Scientist: The target is an Fe-S-cluster containing protein from Methanofollis.

Target sequence: MREEPFTCTFCGKCCMGFGRYITIIKRTGPQEYRCQETITRQEFTAKVEAEYLPFFGRPSVQWSRPTACPFLREDSGRYICTIYSYRPDFCRDYVCARMRVLKDGEIAGELKGRRTLKTDDRRLQRVWDDEIGPLSLPDPEWEVEADRILSGAGYETVWYRQQED

Starting binder: SPSEERSARILRLIDEIERYQRIINGSSRMARSLRIIRRRVRRREYSAAELIEAEDYLQMFLNNNIMRAQ

Structure prediction before any mutation:
């Protein structure tokens, strides 16, 4: 099984809502902010990454979408977390796809949550419904068998693991 | 009462998130946050408005990470 750290696709869907839970307390440096996660009242330090500084001066997504993270910026249809390496724990543990199914290097489908496939690929959907959906296996064994079935059907798979830093 | 019902839903959401984290062999970063929220709910440290926000916080995490497959 091919395993990798999760990679954000910059769709912005989660970040447009997570700003409800992030408050900037004060600026502590040129690119550095002390923040609070409002539900737990835990504090964290956020730093705007140098490569994203040109976007940080633009109008914030929060101005048109008040629930958006204050650090979120849009660039050409992508939604960029300008503090990505300094995200609080909630954001770091948030994984919007457990596994991605690839065909010819392109995303053909995504495993959402425990065992739900999201795909527009009709053949992939059939393979899933016929061979993977009926599996009655504990989760570790299920992942191995699902991976084997998808590989045998000509797809590549990438499994995402979140590990403590 | 509505606050008691919401507190019970919050505790169930925490249980679901912990179950999900075990399934994916995931990070324990949220473990501290979940312990804090559970403690504050049990000690009645949240106002009614804060309970609404806490439930939404957990539900948003759950909706995007845990599917309805159960």
């Amino acid at each position: 099984m091919r395993e990798e750290p999760f990679t954000c696709t910059f769709c912005g869907k989660c970040c447009m809502g997570f700003g409800r839970y992030i408050t900037i307390i004060k600026r502590t440096g040129p690119q550095e902010y002390r923040c609070q996660e409002t539900i737990t009242r835990q504090e964290f330090t956020a730093k705007v990454e140098a490569e994203y500084l040109p976007f940080f001066g633009r109008p914030s997504v929060q101005w048109s979408r008040p629930t958006a993270c204050p650090f979120l910026r849009e660039d050409s249809g992508r939604y960029i977390c300008t503090i990505y390496s300094y995200r609080p724990d909630f954001c770091r543990d948030y994984v919007c796809a457990r596994m991605r199914v690839l065909k010819d290097g392109e995303i053909a489908g995504e495993l959402k949550g425990r065992r739900t496939l999201k795909t527009d690929d009709r053949r992939l959907q059939r393979v899933w419904d016929d061979e993977i959906g009926p599996l009655s296996l504990p989760d570790p064994e299920w992942e191995v068998e699902a991976d084997r079935i998808l590989s045998g059907a000509g797809y590549e798979t990438v499994w995402y693991r979140q590990q403590e830093d | 009462s509505p606050s008691e019902e919401r507190s019970a839903r919050i505790l169930r959401l925490i249980d679901e998130i912990e179950r999900y984290q075990r399934i994916i062999n995931g990070s324990s970063r949220m473990a501290r946050s979940l312990r804090i929220i559970r403690r504050r709910v049990r000690r009645r440290e949240y106002s009614a408005a804060e309970l609404i926000e806490a439930e939404d916080y957990l539900q948003m995490f759950l909706n995007n990470n845990i599917m309805r497959a159960q």

Colleague: Every structure here, and every gain, loss or tie in binding, is a computational estimate rather than a measurement.

Scientist: The first step is D56I, in the binder's third helix, where Asp56 forms a salt bridge with the target's Arg20. Which is predicted to bind more strongly, variant or original?

Colleague: The variant appears stronger and becomes the working design. Ile56 only grazes the target's Arg20 and Tyr21, so the contacts don't explain the gain.

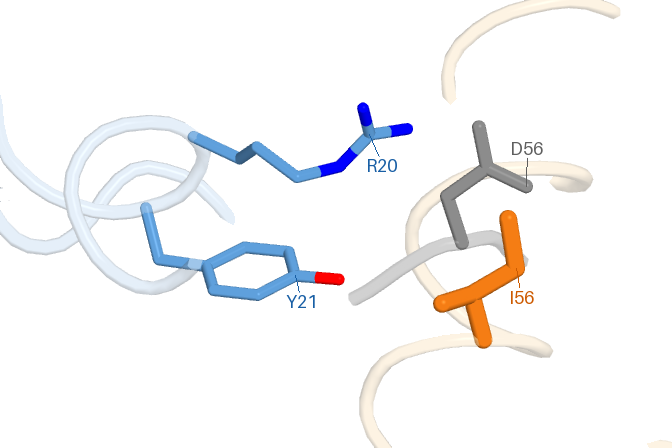
D56I beside the target's Arg20 and Tyr21, with the old side chain gray, the new one orange and target residues blue. In every panel, a dashed line is a polar contact in that particular model; only those that persist from model to model count as bonds in the text.

Scientist: Its neighbor Tyr57 rests against the target's Tyr21, Ile39 and Phe90 and hydrogen-bonds to Glu37. True or false: Y57F would cost predicted binding.

Colleague: False; modelled binding is retained, and the working design stays. Phe57 loses Glu37 but keeps the hydrophobic contacts, suggesting that the ring does most of the work.

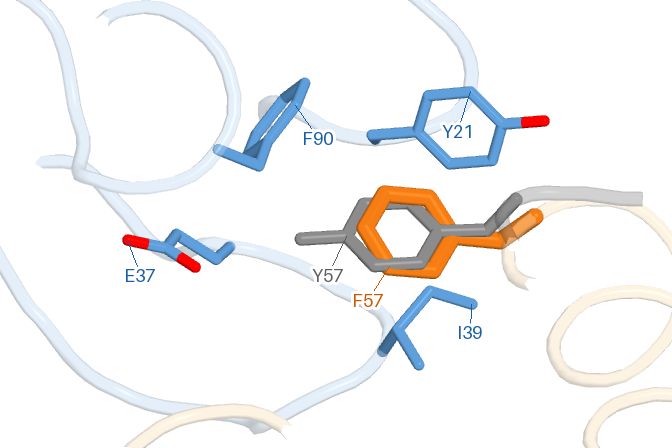
Y57F among the target's Tyr21, Glu37, Ile39 and Phe90.

Scientist: In the same helix, Met60 touches the target's Phe18, while Phe61 touches Phe90, Asp93 and Tyr94. What do M60I and F61M together do?

Colleague: They strengthen predicted binding, and both are carried forward. The binder shifts, with Ile60 meeting the target's Phe18 and Tyr94, and Met61 meeting Tyr94. The pair may fit this aromatic patch better, though neither can be credited alone.

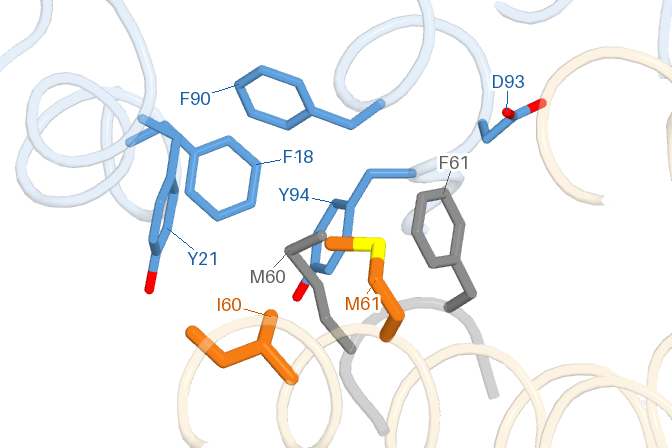
M60I and F61M near the target's Phe18, Phe90 and Tyr94.

Scientist: Also in that helix, Glu53 pairs with the target's Arg20, and Arg68 touches Val95 and hydrogen-bonds to Gln162 and the Asp93 backbone. With E53Y and R68Y, is the binder expected to bind less or more avidly?

Colleague: Less avidly, by prediction, so both are dropped. The tyrosines still lie against the target's Arg20 and Val95, and Tyr53 makes a backbone hydrogen bond with Tyr21. But the salt bridge and Arg68's hydrogen bonds are gone, and either loss could contribute.

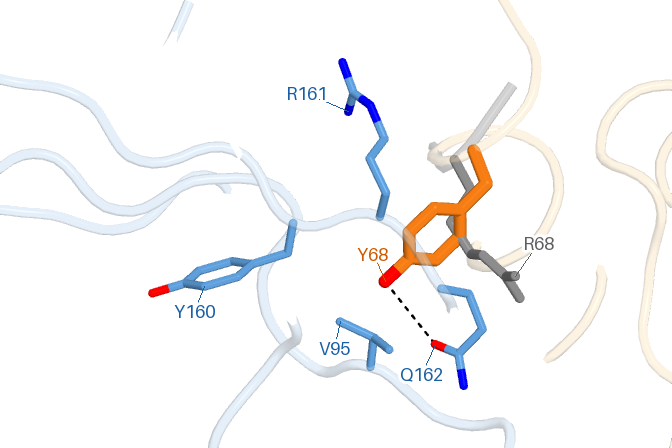
R68Y near the target's Val95, Arg161 and Gln162, with the old binder laid onto the new pose.

Scientist: The binder's loop residue Gly26 brushes the target's Gln162 and Glu164, and Met61 sits against Tyr94. After G26N and M61V, how well does it bind?

Colleague: Probably about as well as before, in the model, and neither is kept. Asn26 hydrogen-bonds to the target's Asp93, and Val61 meets Phe90. The binder's Ser27 and Arg29 lose bonds to Asp93, so the changes may cancel.

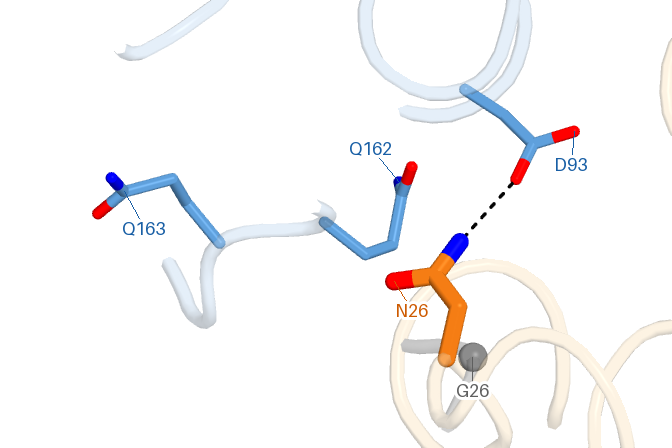
G26N near the target's Asp93 and Gln162, with the old binder laid onto the new pose.

Scientist: In the binder's second helix, Arg40 hydrogen-bonds to the backbone of the target's Ile39 and lies against the similarly charged Arg41. How does R40H rank against the working design?

Colleague: They look equivalent in the predictions, so Arg40 stays. His40 bonds to the backbone of the target's Thr40 instead. Any relief from charge repulsion may be offset by lost packing.

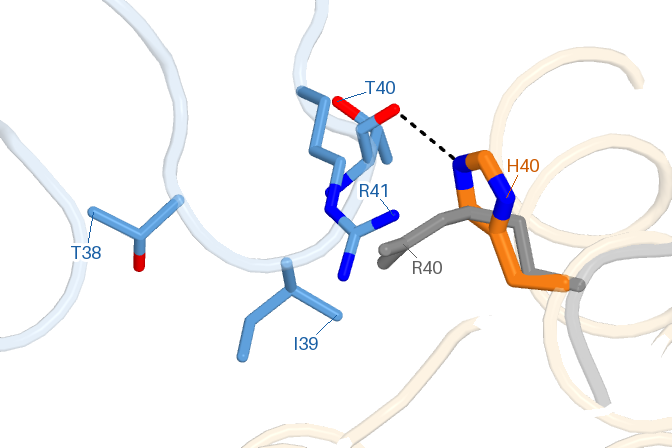
R40H beside the target's Ile39, Thr40 and Arg41.

Scientist: The binder's loop residue Arg29 contacts the target's Asp89 and Arg92, pairs with Asp93 and bonds to the backbone at Gln163 and Glu164. Nearby, Arg32 bonds to Gln42 and pairs with Asp89. True or false: R29L with R32K would cost predicted binding.

Colleague: False; computed binding holds, and the working design is unchanged. Leu29 still lies against the target's Asp89, Arg92 and Asp93, while Lys32 scarcely reaches Gln42. The arginines' polar bonds seem replaceable, perhaps helped by new packing from the binder's Met30.

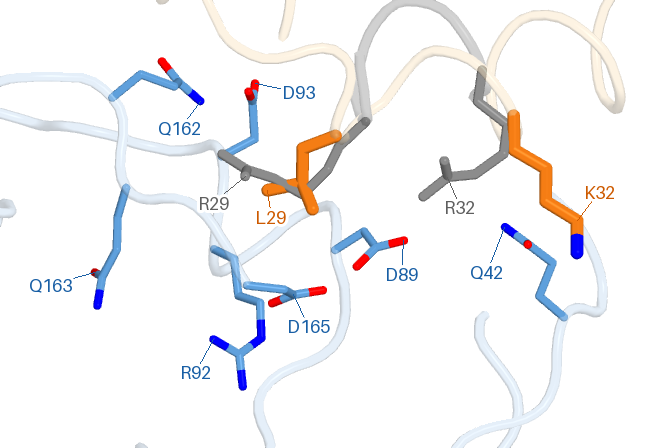
R29L and R32K near the target's Gln42, Asp89, Arg92 and Asp93.

Scientist: In the current working design, Tyr57 touches the target's Tyr21, Ile39 and Phe90, but no longer Glu37. What does Y57F do here?

Colleague: It strengthens predicted binding and is carried forward. Phe57 keeps the same partners, while the binder's Gln21 and Arg68 gain bonds to the target's Asp93. Having lost Glu37 in the earlier shift, the hydroxyl may have become a liability in hydrophobic surroundings. A substitution's value can depend on its neighbors.

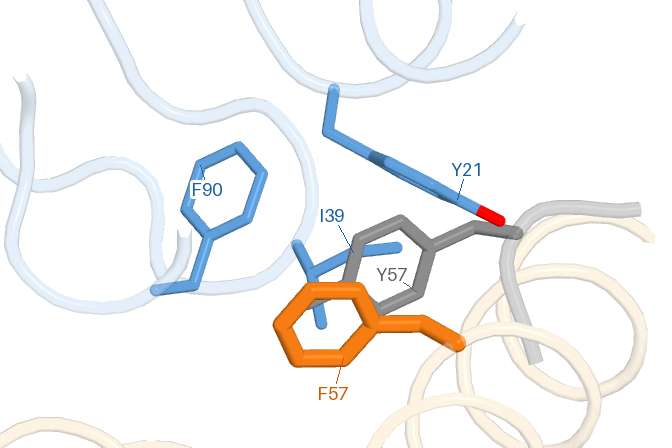
Y57F among the target's Tyr21, Ile39 and Phe90.

Scientist: E53D shortens the binder's glutamate that pairs with the target's Arg20. Is predicted binding less or more avid?

Colleague: Equally avid in the model, so Glu53 stays. Asp53 loses the salt bridge and only skims the target's Ile39. The bridge seems dispensable, which points toward R68Y as the earlier pair's problem without proving it.

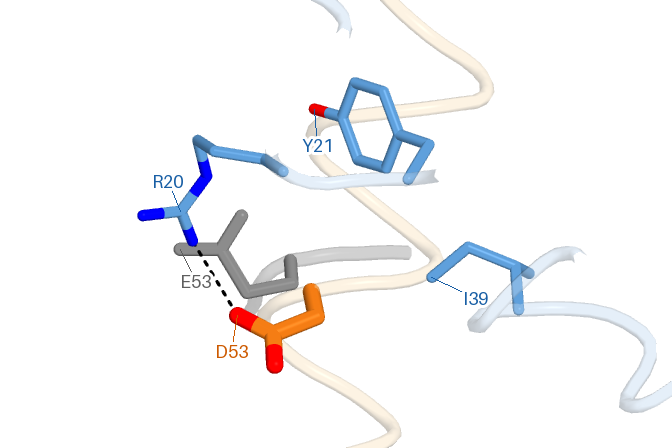
E53D near the target's Arg20, Tyr21 and Ile39.

Scientist: Ile36, in the binder's second helix, rests on the target's Thr40 and Gln42. How well does it bind after I36L?

Colleague: It is expected to bind about as well as before, and Ile36 stays. Leucine covers the same residues, so the exact branching probably matters little.

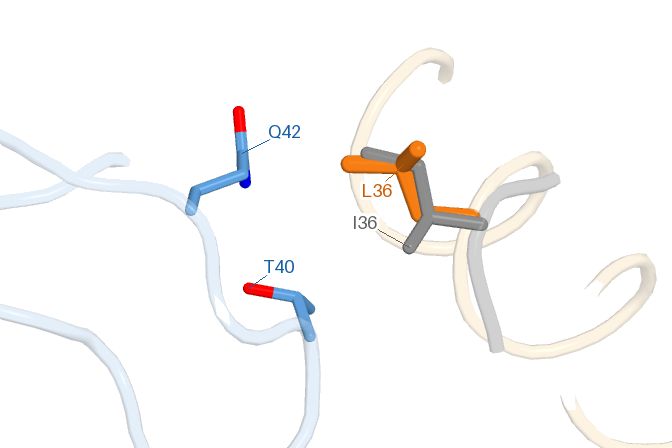
I36L against the target's Thr40 and Gln42.

Scientist: The binder's Arg29 now touches the target's Arg92 and Asp93, bonds to the Arg92 backbone and pairs with Asp165. Which ranks higher, R29Y or the working design?

Colleague: The working design is predicted to bind far more strongly, and stays. The pose shifts, Tyr29 moves to the target's Gln162 and Gln163, and the binder's Gln21 and Met30 lose contacts. Since leucine was tolerated alongside R32K, the bulky ring is a likelier cause than the missing charge.

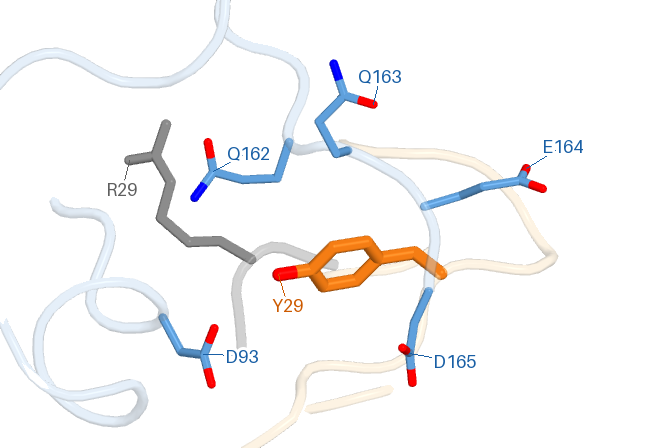
R29Y near the target's Asp93, Gln162, Gln163 and Asp165, with the old binder laid onto the new pose.

Scientist: Glu50, in the binder's third helix, forms a salt bridge with the target's Arg41. True or false: E50L would cost predicted binding.

Colleague: True; the computed loss is large, and Glu50 stays. The variant can't be placed reliably on the target, so its contacts are unknown. The charge pair may anchor the binder, which leucine could not do.

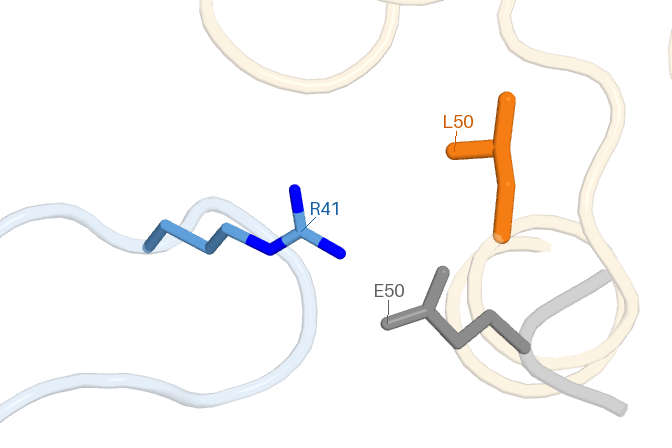
E50L near the target's Arg41, with the variant laid onto the earlier design's pose.

Scientist: A turn along that helix, Ala54 touches the target's Ile39. What does A54V do?

Colleague: Nothing notable; predicted binding holds steady, and Ala54 stays. Valine meets the same target residue, so there seems to be room for extra bulk but little reward.

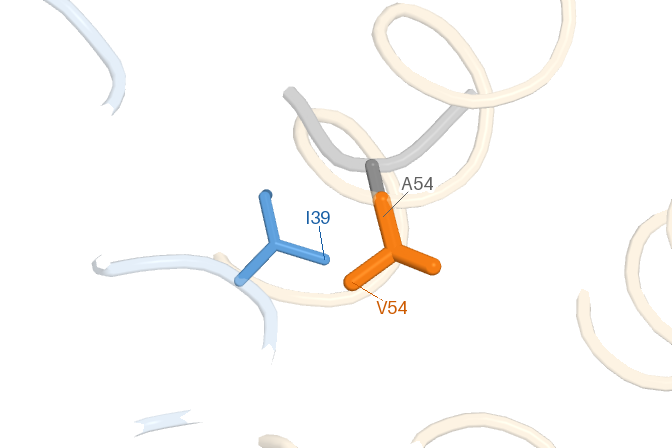
A54V against the target's Ile39.

Scientist: Met30, in the binder's second helix, lies against the target's Phe90 and Asp93. Is M30Y expected to bind less or more avidly?

Colleague: Less avidly in the model, so it is dropped. Tyr30 keeps the target's Asp93 but loses Phe90. A rigid ring may not settle where flexible methionine does.

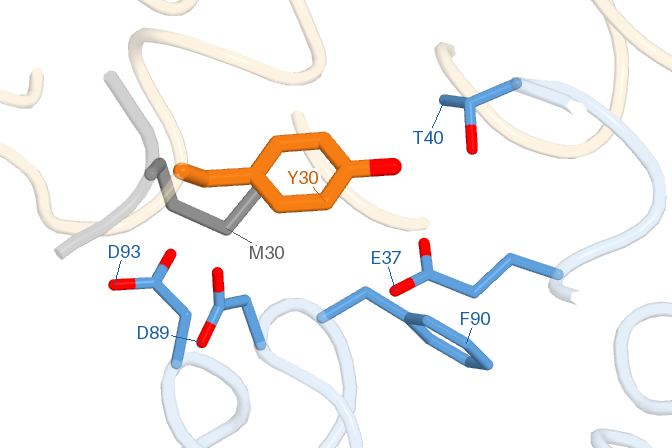
M30Y near the target's Asp89, Phe90 and Asp93.

Scientist: And after M30I, replacing that same methionine against the target's Phe90 and Asp93?

Colleague: The model suggests it binds less well, so Met30 stays. Isoleucine also misses the target's Phe90. Hydrophobicity alone seems insufficient, and a long, unbranched chain may be needed to reach it.

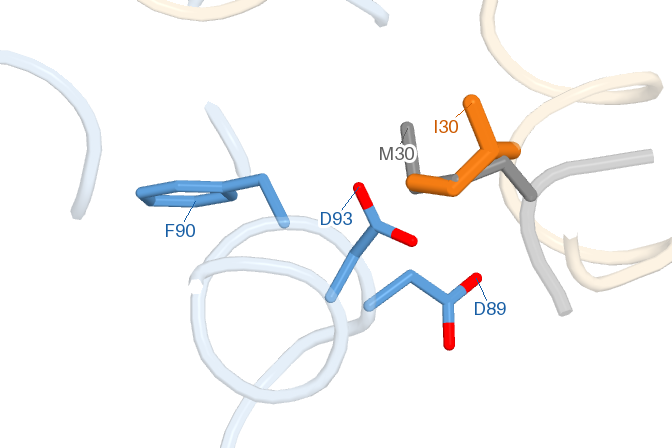
M30I near the target's Asp89, Phe90 and Asp93.

Scientist: Gln21, in the binder's first helix, hydrogen-bonds to the target's Asp93. How does Q21K rank against the working design?

Colleague: The working design is predicted to be stronger, and stays. Lys21 touches the target's Asp93 without forming a salt bridge, the pose shifts, and the binder's Arg68 loses its bonds to Asp93. An opposite charge apparently can't replace a well-placed hydrogen bond.

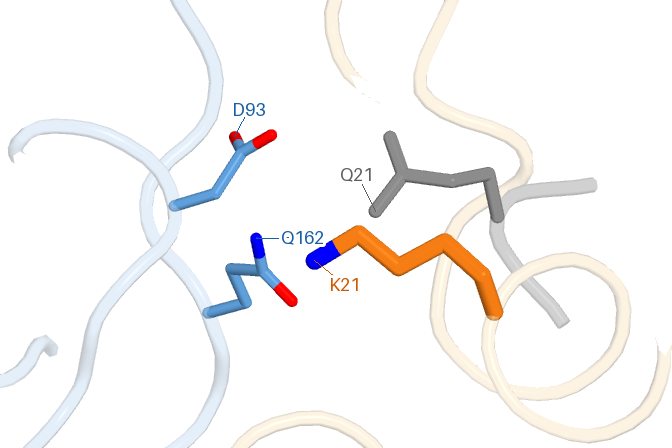
Q21K near the target's Asp93 and Gln162.

Scientist: True or false: Q21I, replacing that same hydrogen-bonding glutamine, would cost predicted binding.

Colleague: True; modelled binding falls, and Gln21 stays. Ile21 makes no lasting target contact, and the binder's Arg68 again loses its salt bridge to the target's Asp93, though Arg29 gains one. Glutamine may help organize the bonds around that aspartate.

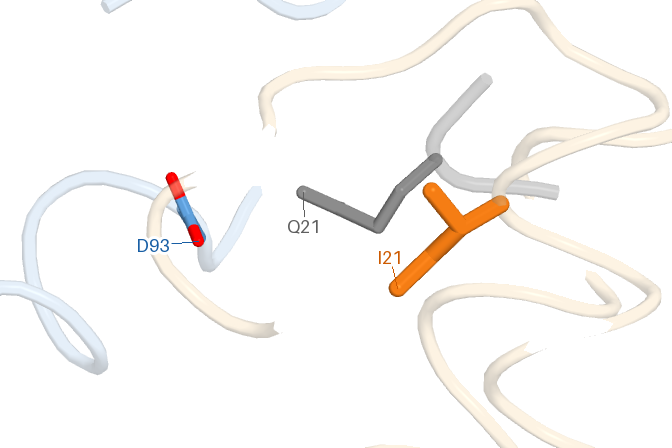
Q21I near the target's Asp93.

Scientist: Which design is best overall?

Colleague: The one carrying D56I, Y57F, M60I and F61M, predicted to bind far better than the start, with a confidently modelled interface.

Final binder: SPSEERSARILRLIDEIERYQRIINGSSRMARSLRIIRRRVRRREYSAAELIEAEIFLQIMLNNNIMRAQ

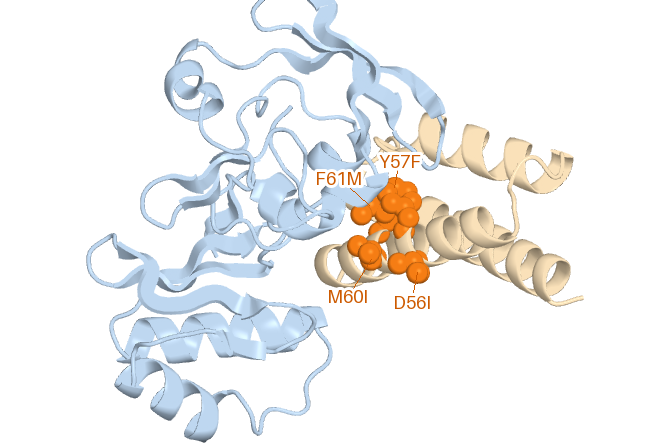
The final complex, with the target pale blue, the binder pale orange and side chains that differ from the start as orange spheres.

Scientist: What does this target want from a binder?

Colleague: The predictions favor a hydrophobic face on the binder's third helix, with Phe57, Ile60 and Met61 covering the target's Phe18, Tyr21, Ile39, Phe90 and Tyr94, and Ile56 alongside. They also favor flexible Met30 reaching the target's Phe90, acidic Glu50 paired with its Arg41, and Gln21, probably with Arg68, bonding to its Asp93. Binder positions 36, 40, 53 and 54 tolerate the modest changes tried. The predictions argue against tyrosine at 29, tyrosine or isoleucine at 30, lysine or isoleucine at 21, tyrosines at 53 and 68 together, and trading Glu50's charge for leucine.